# Reading a nanobody interface on a staphylococcal late competence protein

Our target was a late competence protein from Staphylococcus, possibly a single domain of it: MKLLFKNIFDKAIHENVTDVHFIPNQNKVKIKFRKKAFLVTVETIETNTYKKLLTYMKYQAGLDVSKHNAAQSGRYAYKLKQLYYLRISTLPLSLGYESCVVRIIPQYFQKQQKFKVSINYSN

We began with this 124-residue nanobody: QVQLQESGGGLVQAGGSLRLSCAASEHIALISYVGWFRQAPGKEREFVAAIRVKDGSTYYADSVKGRFTISRDNAKRTQYLQMSSLKPEDTAVYYCAATLYDIDGLTEEYVNYWGQGTQVTVSS

Here is the predicted structure of the unmutated complex.
């Protein structure tokens, strides 16, 4: 899951995407990028792959990985060339499915300094 | 886990032709561009050609325009570089490349997947 997560968010960051949506539909999950006013589908993955990816994201953001019936929100500090905060929000759907939206928040202020180690959520 | 494998390199006389192939071992999620770079001895690796997976748009370095043609078979996950009118200065190791990023141009720093390279030698 770490590699798939990296591929998704590295692509999103380099393409100046503000939000990444994971939208379950039947046996598939669509991955969509918010590019200005539009949502663009960039990949479709299997539901089982998404469940593993969602568990990984919940773990990284300090969410309850076993809770599927309540909305949750958390942040994860993601390091690429610069630091980004990923705000990970989950929303329960029918039949135990969950949608997820990840907002990408650049930390522009730290761009000109030595890189720091990834930092946990502090505000 | 994902491997790019080049084939079709070899020795050819100036003015001759070669066709390079590159196949992915499995589907690579979120790939935007596939293409070719090359590296001559003692030189930096340089862009040769790319094709956008989404719509088939092609891009070429000025040094190969009109002589090289890139194409892709999406069902086989294979891209091809048809090289014609080859010159001694085309002698290099040719690398297959793939990137996730749907941005203008394909640069070495944005390549996510590299092949091992195949030697092309053009004799005068």
């Amino acid at each position: 899951m770490k590699l798939l997560f990296k591929n998704i968010f590295d692509k999103a960051i380099h393409e100046n995407v503000t939000d990444v949506h994971f939208i379950p539909n039947q046996n598939k999950v669509k991955i969509k990028f918010r590019k200005k006013a539009f949502l663009v589908t960039v990949e479709t993955i299997e539901t089982n792959t998404y469940k593993k990816l969602l568990t990984y994201m919940k773990y990284q953001a300090g969410l309850d990985v076993s809770k599927h019936n309540a909305a949750q929100s958390g942040r994860y500090a993601y390091k690429l060339k610069q630091l980004y905060y990923l705000r990970i929000s989950t929303l329960p759907l029918s039949l135990g499915y969950e949608s997820c939206v990840v907002r990408i928040i650049p930390q522009y202020f730290q761009k000109q300094q030595k890189f720091k180690v990834s930092i946990n959520y502090s505000n | 886990q994902v491997q790019l494998q080049e084939s079709g390199g070899g020795l050819v006389q100036a003015g001759g032709s070669l066709r390079l192939s590159c196949a992915a071992s499995e589907h690579i999620a979120l790939i935007s561009y596939v293409g070719w770079f090359r590296q001559a001895p003692g030189k930096e690796r340089e862009f040769v050609a790319a094709i956008r997976v989404k719509d088939g748009s092609t891009y070429y370095a000025d040094s190969v325009k009109g002589r090289f043609t890139i194409s892709r078979d999406n069902a086989k996950r294979t891209q091809y570089l048809q090289m014609s009118s080859l010159k001694p200065e085309d002698t290099a190791v040719y690398y297959c490349a793939a990137t996730l990023y749907d941005i203008d141009g394909l640069t070495e720093e944005y390549v996510n997947y590299w092949g091992q390279g195949t030697q092309v030698t053009v004799s005068s």

The site we'll follow had a helical part, target residues L4, N7, I8, D10, K11, H14 and E15, and a strand part, V42, E43 and I45. Numbering runs sequentially along each chain, with no antibody scheme.

Every structure and every verdict on binding came from computation, and none was measured. Each mutant was built on, and compared with, the best design so far, which I'll call the reference. The starting nanobody could not be placed reliably on the target.

## 1. L to Q at position 100

L100, in the nanobody's CDR3 loop, had no partners we could assign. The short version for glutamine: likely worse binding. Its placement was uncertain too, so contacts offered no explanation, and leucine stayed.

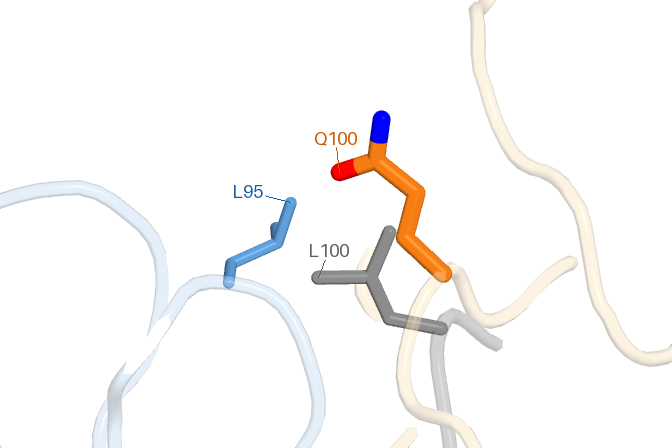
L to Q at position 100 near target L95, with the old binder laid onto the new pose (old side chain gray, new orange, target residues blue). Here and below, any dashes link polar atoms that lie close in one sampled model; some don't hold up in repeat predictions, and the text doesn't count them.

## 2. L to R at position 30

The partners of L30, in CDR1, were equally unclear. What arginine produced was weaker predicted binding. Without a trustworthy pose I can't say why, and the reference stood.

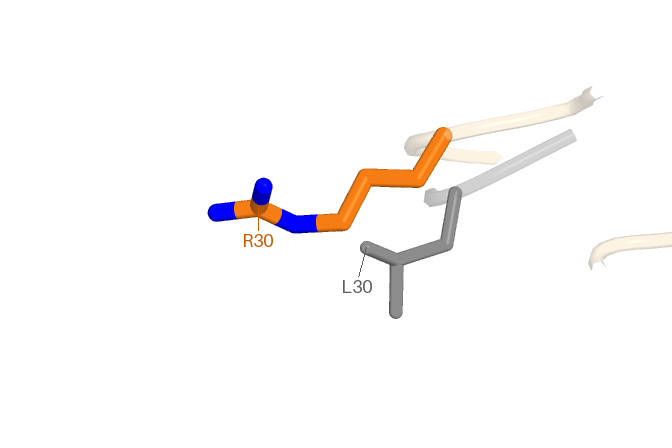
L to R at position 30, with the old binder laid onto the new pose and no target residue nearby.

## 3. T to R at position 107

T107, in CDR3, also lacked assignable partners. The expected effect of arginine on affinity was beneficial, and this mutant became the reference. The nanobody now had a readable pose, yet R107 made no consistent contact with the target, so any help was presumably indirect.

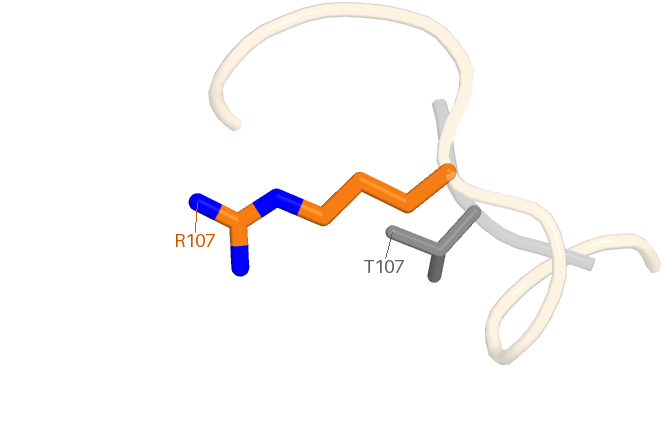
T to R at position 107, with no target residue close enough to draw.

## 4. Y to L at position 101

Y101, in CDR3, lay against target D10, K11 and H14. With leucine, we probably had a much worse binder. The pose became unreliable, perhaps because leucine could not cover those helical residues as a broad ring did. Tyrosine stayed.

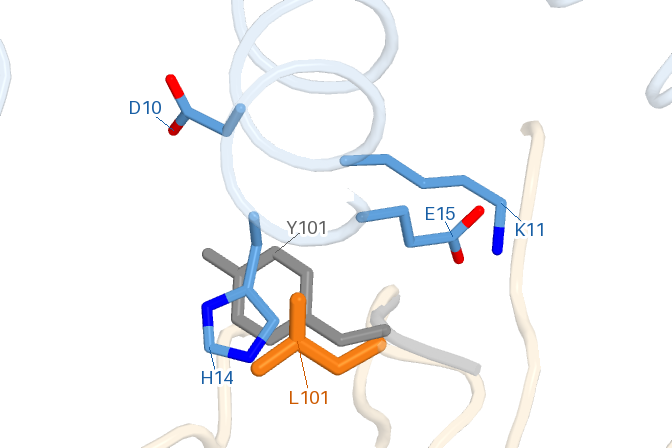
Y to L at position 101, with target D10, K11, H14 and E15.

## 5. L to K at position 30, Y to K at position 113

L30 nestled among target N7, I8, K11, V42 and E43, and its backbone hydrogen-bonded to E43. Y113, in CDR3, hydrogen-bonded to target N7. In short, the two lysines likely made binding far worse, and neither was kept. No dependable pose emerged. Burying a charge at position 30 may have been costly, but we can't separate the mutations.

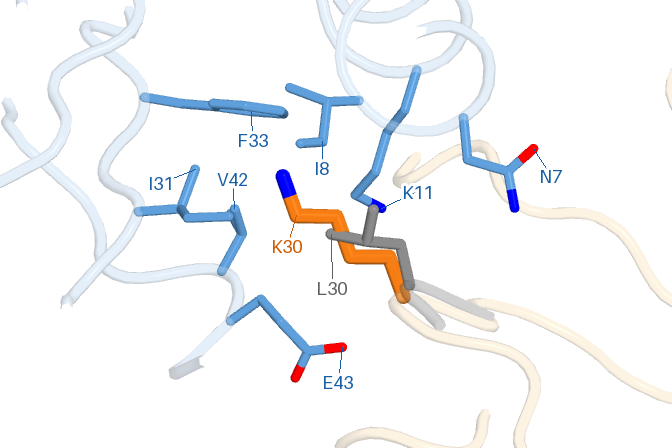
L to K at position 30, overlaid on the earlier pose, with target residues including I8, K11, V42 and E43.

## 6. A to L at position 29

A29, in CDR1, only grazed target L4, N7 and E43. Leucine produced tighter predicted binding and was carried forward. It rested against target E43 and I45, which suggests that the longer hydrophobic side chain covered strand surface beyond alanine's reach.

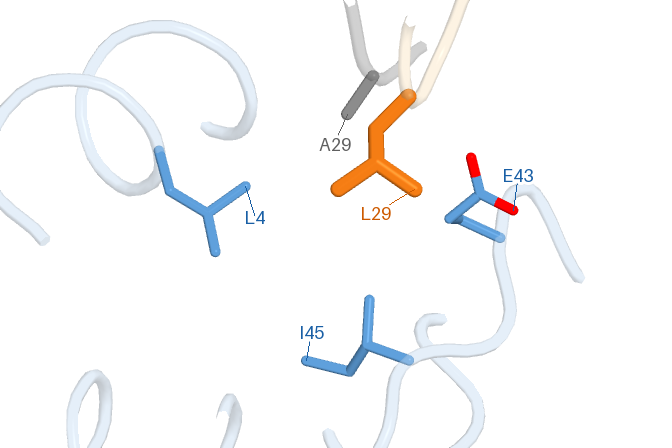
A to L at position 29, with target L4, E43 and I45.

## 7. S to N at position 32

S32, in CDR1, hydrogen-bonded to target K11. Asparagine's computed effect on affinity was strongly detrimental, so serine stayed. The model no longer settled on a pose. Asparagine can form hydrogen bonds too, but its larger amide may not have fitted where a hydroxyl did.

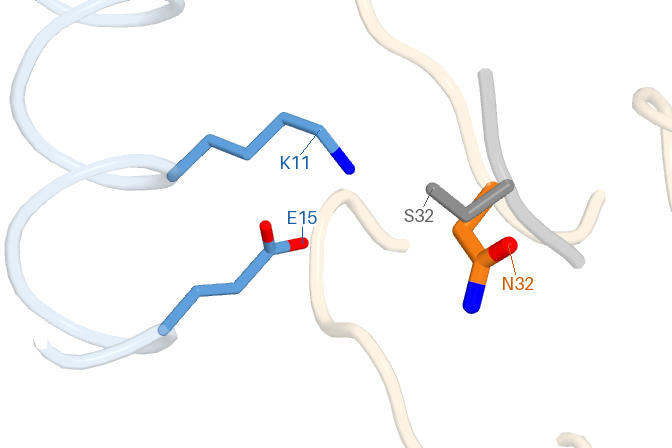
S to N at position 32, with target K11 and E15.

## 8. D to Y at position 102

D102, in CDR3, hydrogen-bonded through its backbone to target E15. The tyrosine mutant went down as probably a worse binder and was dropped. The backbone bond survived, pointing to the side chain, through either added bulk or lost charge.

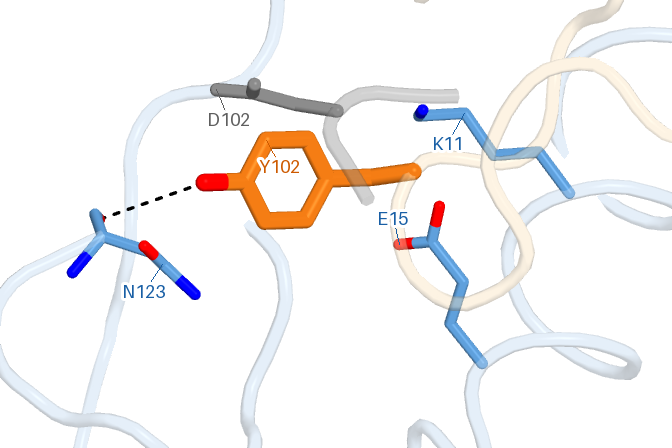
D to Y at position 102, with target K11, E15 and N123.

## 9. D to N at position 102

Here the same aspartate, with its backbone bond to target E15, became an amide. The short version: likely worse binding, leaving the reference unchanged. Again the bond survived. Because asparagine is about aspartate's size, I'd infer that negative charge mattered, possibly through attraction to nearby target K11, although the contacts showed no salt bridge.

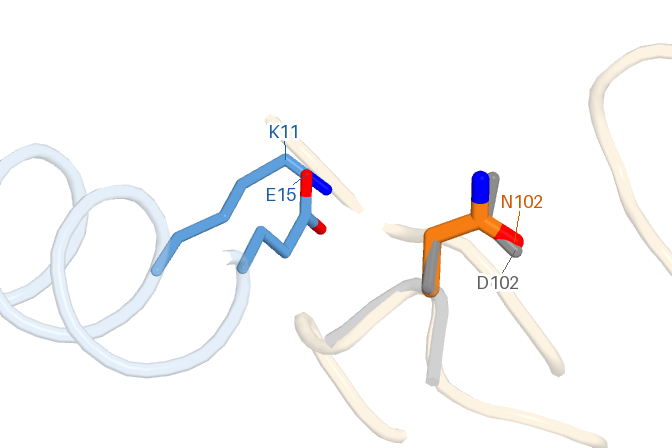
D to N at position 102, with target K11 and E15.

## 10. L to S at position 30, Y to R at position 110

L30 bridged the target's helix and strand, while Y110, in CDR3, leaned on target H14. What this pair produced was much weaker modelled binding, and it was set aside. The placement turned uncertain. Lost hydrophobic bulk, a lost aromatic contact, or both could account for that.

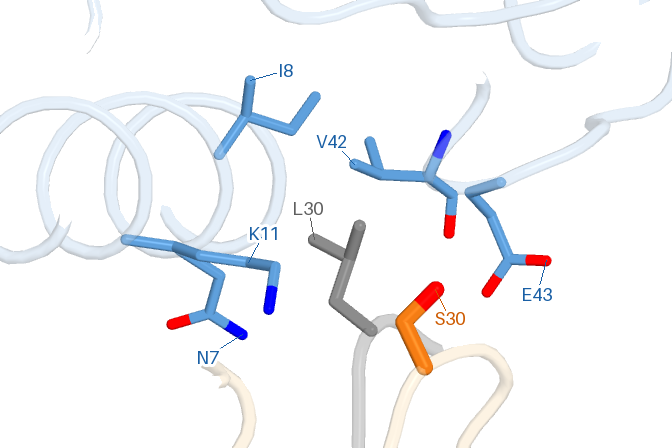
L to S at position 30, overlaid on the earlier pose, with target N7, I8, K11, V42 and E43.

## 11. T to R at position 99, D to E at position 102

In CDR3, T99 had no lasting target contact, and D102 had its backbone bond to target E15. The predicted effect on affinity was beneficial, and both mutations entered the reference. E102 kept the bond and the charge and also packed against E15, while R99 found no regular partner. The extra packing may have helped, but neither mutation was tested alone.

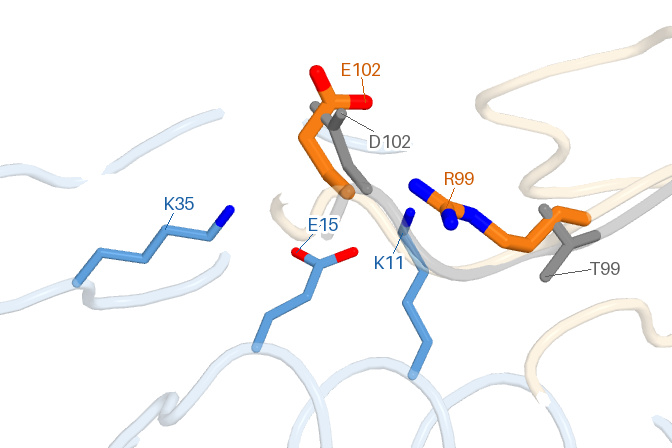
T to R at position 99 and D to E at position 102, with target K11, E15 and K35.

## 12. Y to L at position 101, Y to N at position 110

Both tyrosines touched target H14, and Y101 also covered D10 and K11. The verdict on this pair: probably a far worse binder, so both rings stayed. The mutant had no convincing pose. Leucine at 101 had already fared badly alone, so this told us little about position 110.

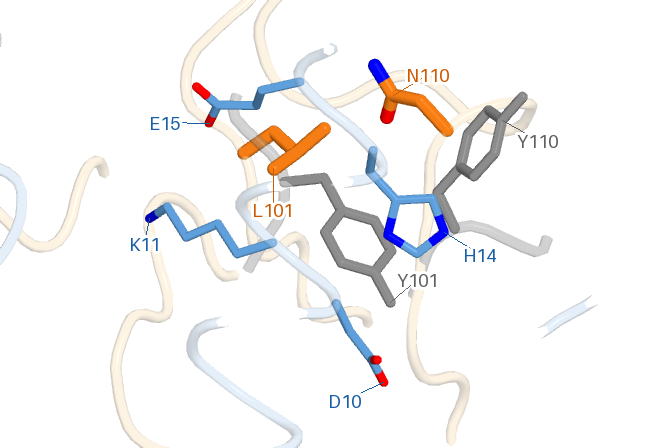
Y to L at position 101 and Y to N at position 110, with target D10, K11, H14 and E15.

## 13. L to Y at position 30

Recall that L30 sat between target N7, I8 and K11 on one side and V42 and E43 on the other. The short version for tyrosine: likely much worse binding. The complex could no longer be modelled with confidence, and leucine stayed. I suspect this space suited a compact aliphatic group better than a long, rigid ring with a polar tip.

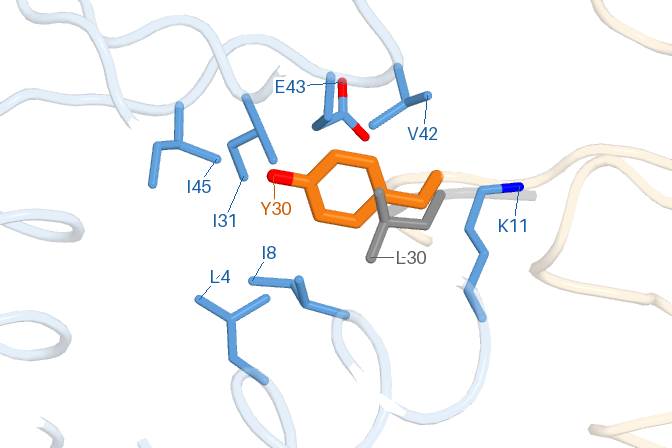
L to Y at position 30, overlaid on the earlier pose, with target residues including I8, K11, V42 and I45.

## 14. Y to I at position 101, E to P at position 102

Y101 covered target D10, K11 and H14, while E102 packed against and hydrogen-bonded to target E15. Together the mutations produced far weaker predicted binding and were discarded. No reliable pose remained. Isoleucine lacks the ring, and proline constrains the backbone and removes its amide hydrogen, so either could have been responsible.

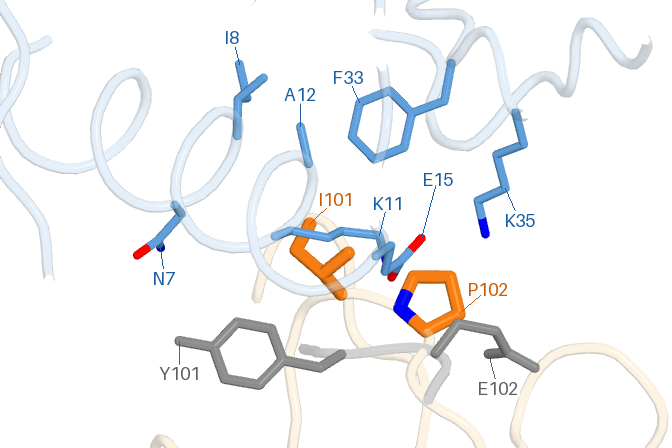
Y to I at position 101 and E to P at position 102, overlaid on the earlier pose, with target residues including N7, K11 and E15.

## 15. S to T at position 32, E to D at position 102

S32 hydrogen-bonded to target K11, and E102 met target E15 through packing and its backbone. The expected effect on affinity was beneficial, making this the reference. T32 kept the bond to K11, while the restored D102 kept its backbone bond but lost the packing. Threonine's methyl group may have steadied the hydroxyl, though neither mutation can take sole credit.

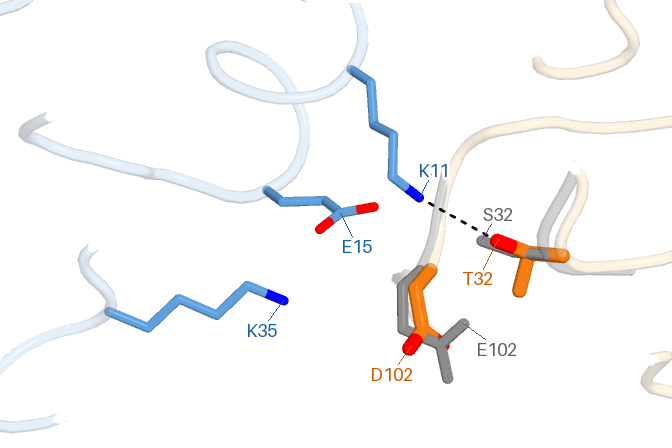
S to T at position 32 and E to D at position 102, with target K11, E15 and K35.

## 16. L to T at position 100

In this reference, L100 pressed against target N7, and its backbone hydrogen-bonded to target K11. Threonine gave what was probably a much worse binder and was not kept. Its pose was unresolved. Since glutamine had also ranked lower, this position seemed to prefer leucine's nonpolar bulk to a polar side chain.

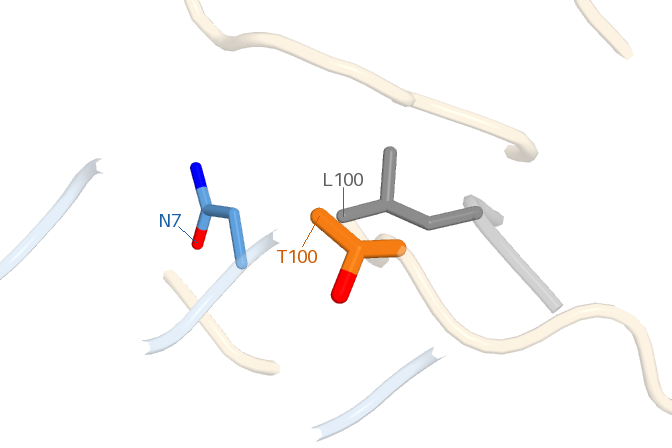
L to T at position 100, with target N7.

## 17. L to A at position 29, L to G at position 30

L29 lay on target E43 and I45, and L30 spanned helix and strand. The short version for this pair: likely far worse binding, so the reference held. The mutant could not be placed confidently. Alanine at 29 had ranked below leucine before, and glycine at 30 plausibly removed more packing and loosened the loop.

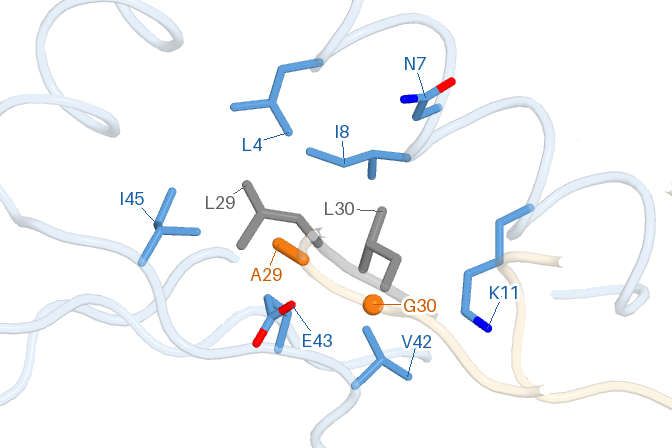
L to A at position 29 and L to G at position 30, overlaid on the earlier pose, with target residues including I8, V42, E43 and I45.

## What the predictions favored

The best design of the series was mutant 15: QVQLQESGGGLVQAGGSLRLSCAASEHILLITYVGWFRQAPGKEREFVAAIRVKDGSTYYADSVKGRFTISRDNAKRTQYLQMSSLKPEDTAVYYCAARLYDIDGLREEYVNYWGQGTQVTVSS

It differed from the start by A to L at position 29, S to T at position 32, and T to R at positions 99 and 107. Its predicted binding was far better, although confidence in the modelled interface was only moderate.

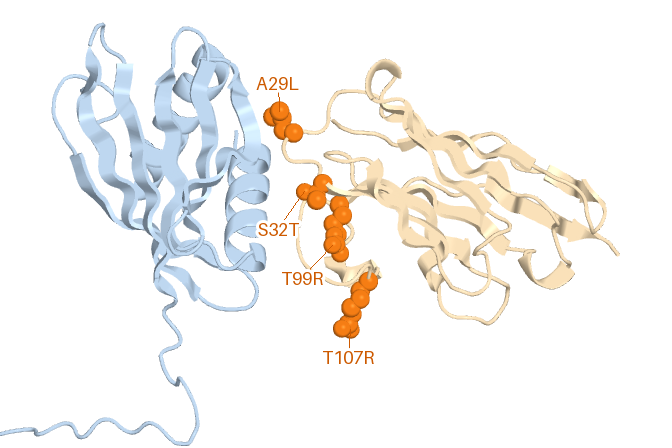
The whole final complex, with the target pale blue, the binder pale orange and side chains that differ from the start as orange spheres.

So what did this target want? In CDR1, the predictions favored leucine at 29 against target E43 and I45, leucine at 30 between helix and strand, and a small hydroxyl side chain at 32 to bond with target K11.

In CDR3, they favored leucine at 100 against target N7, tyrosine at 101 across target D10, K11 and H14, and an acidic residue at 102, its backbone bonded to target E15. The nanobody's I103, Y110 and Y113 completed the interface at target E15, H14 and N7, respectively, though none was mutated alone. The arginines at 99 and 107 had no persistent partners, and only R107 was shown to improve the prediction by itself.

As for what to avoid, the predictions argued against replacing leucine at 30, an amide at 32, polar residues at 100, losing the ring at 101, and neutralizing 102.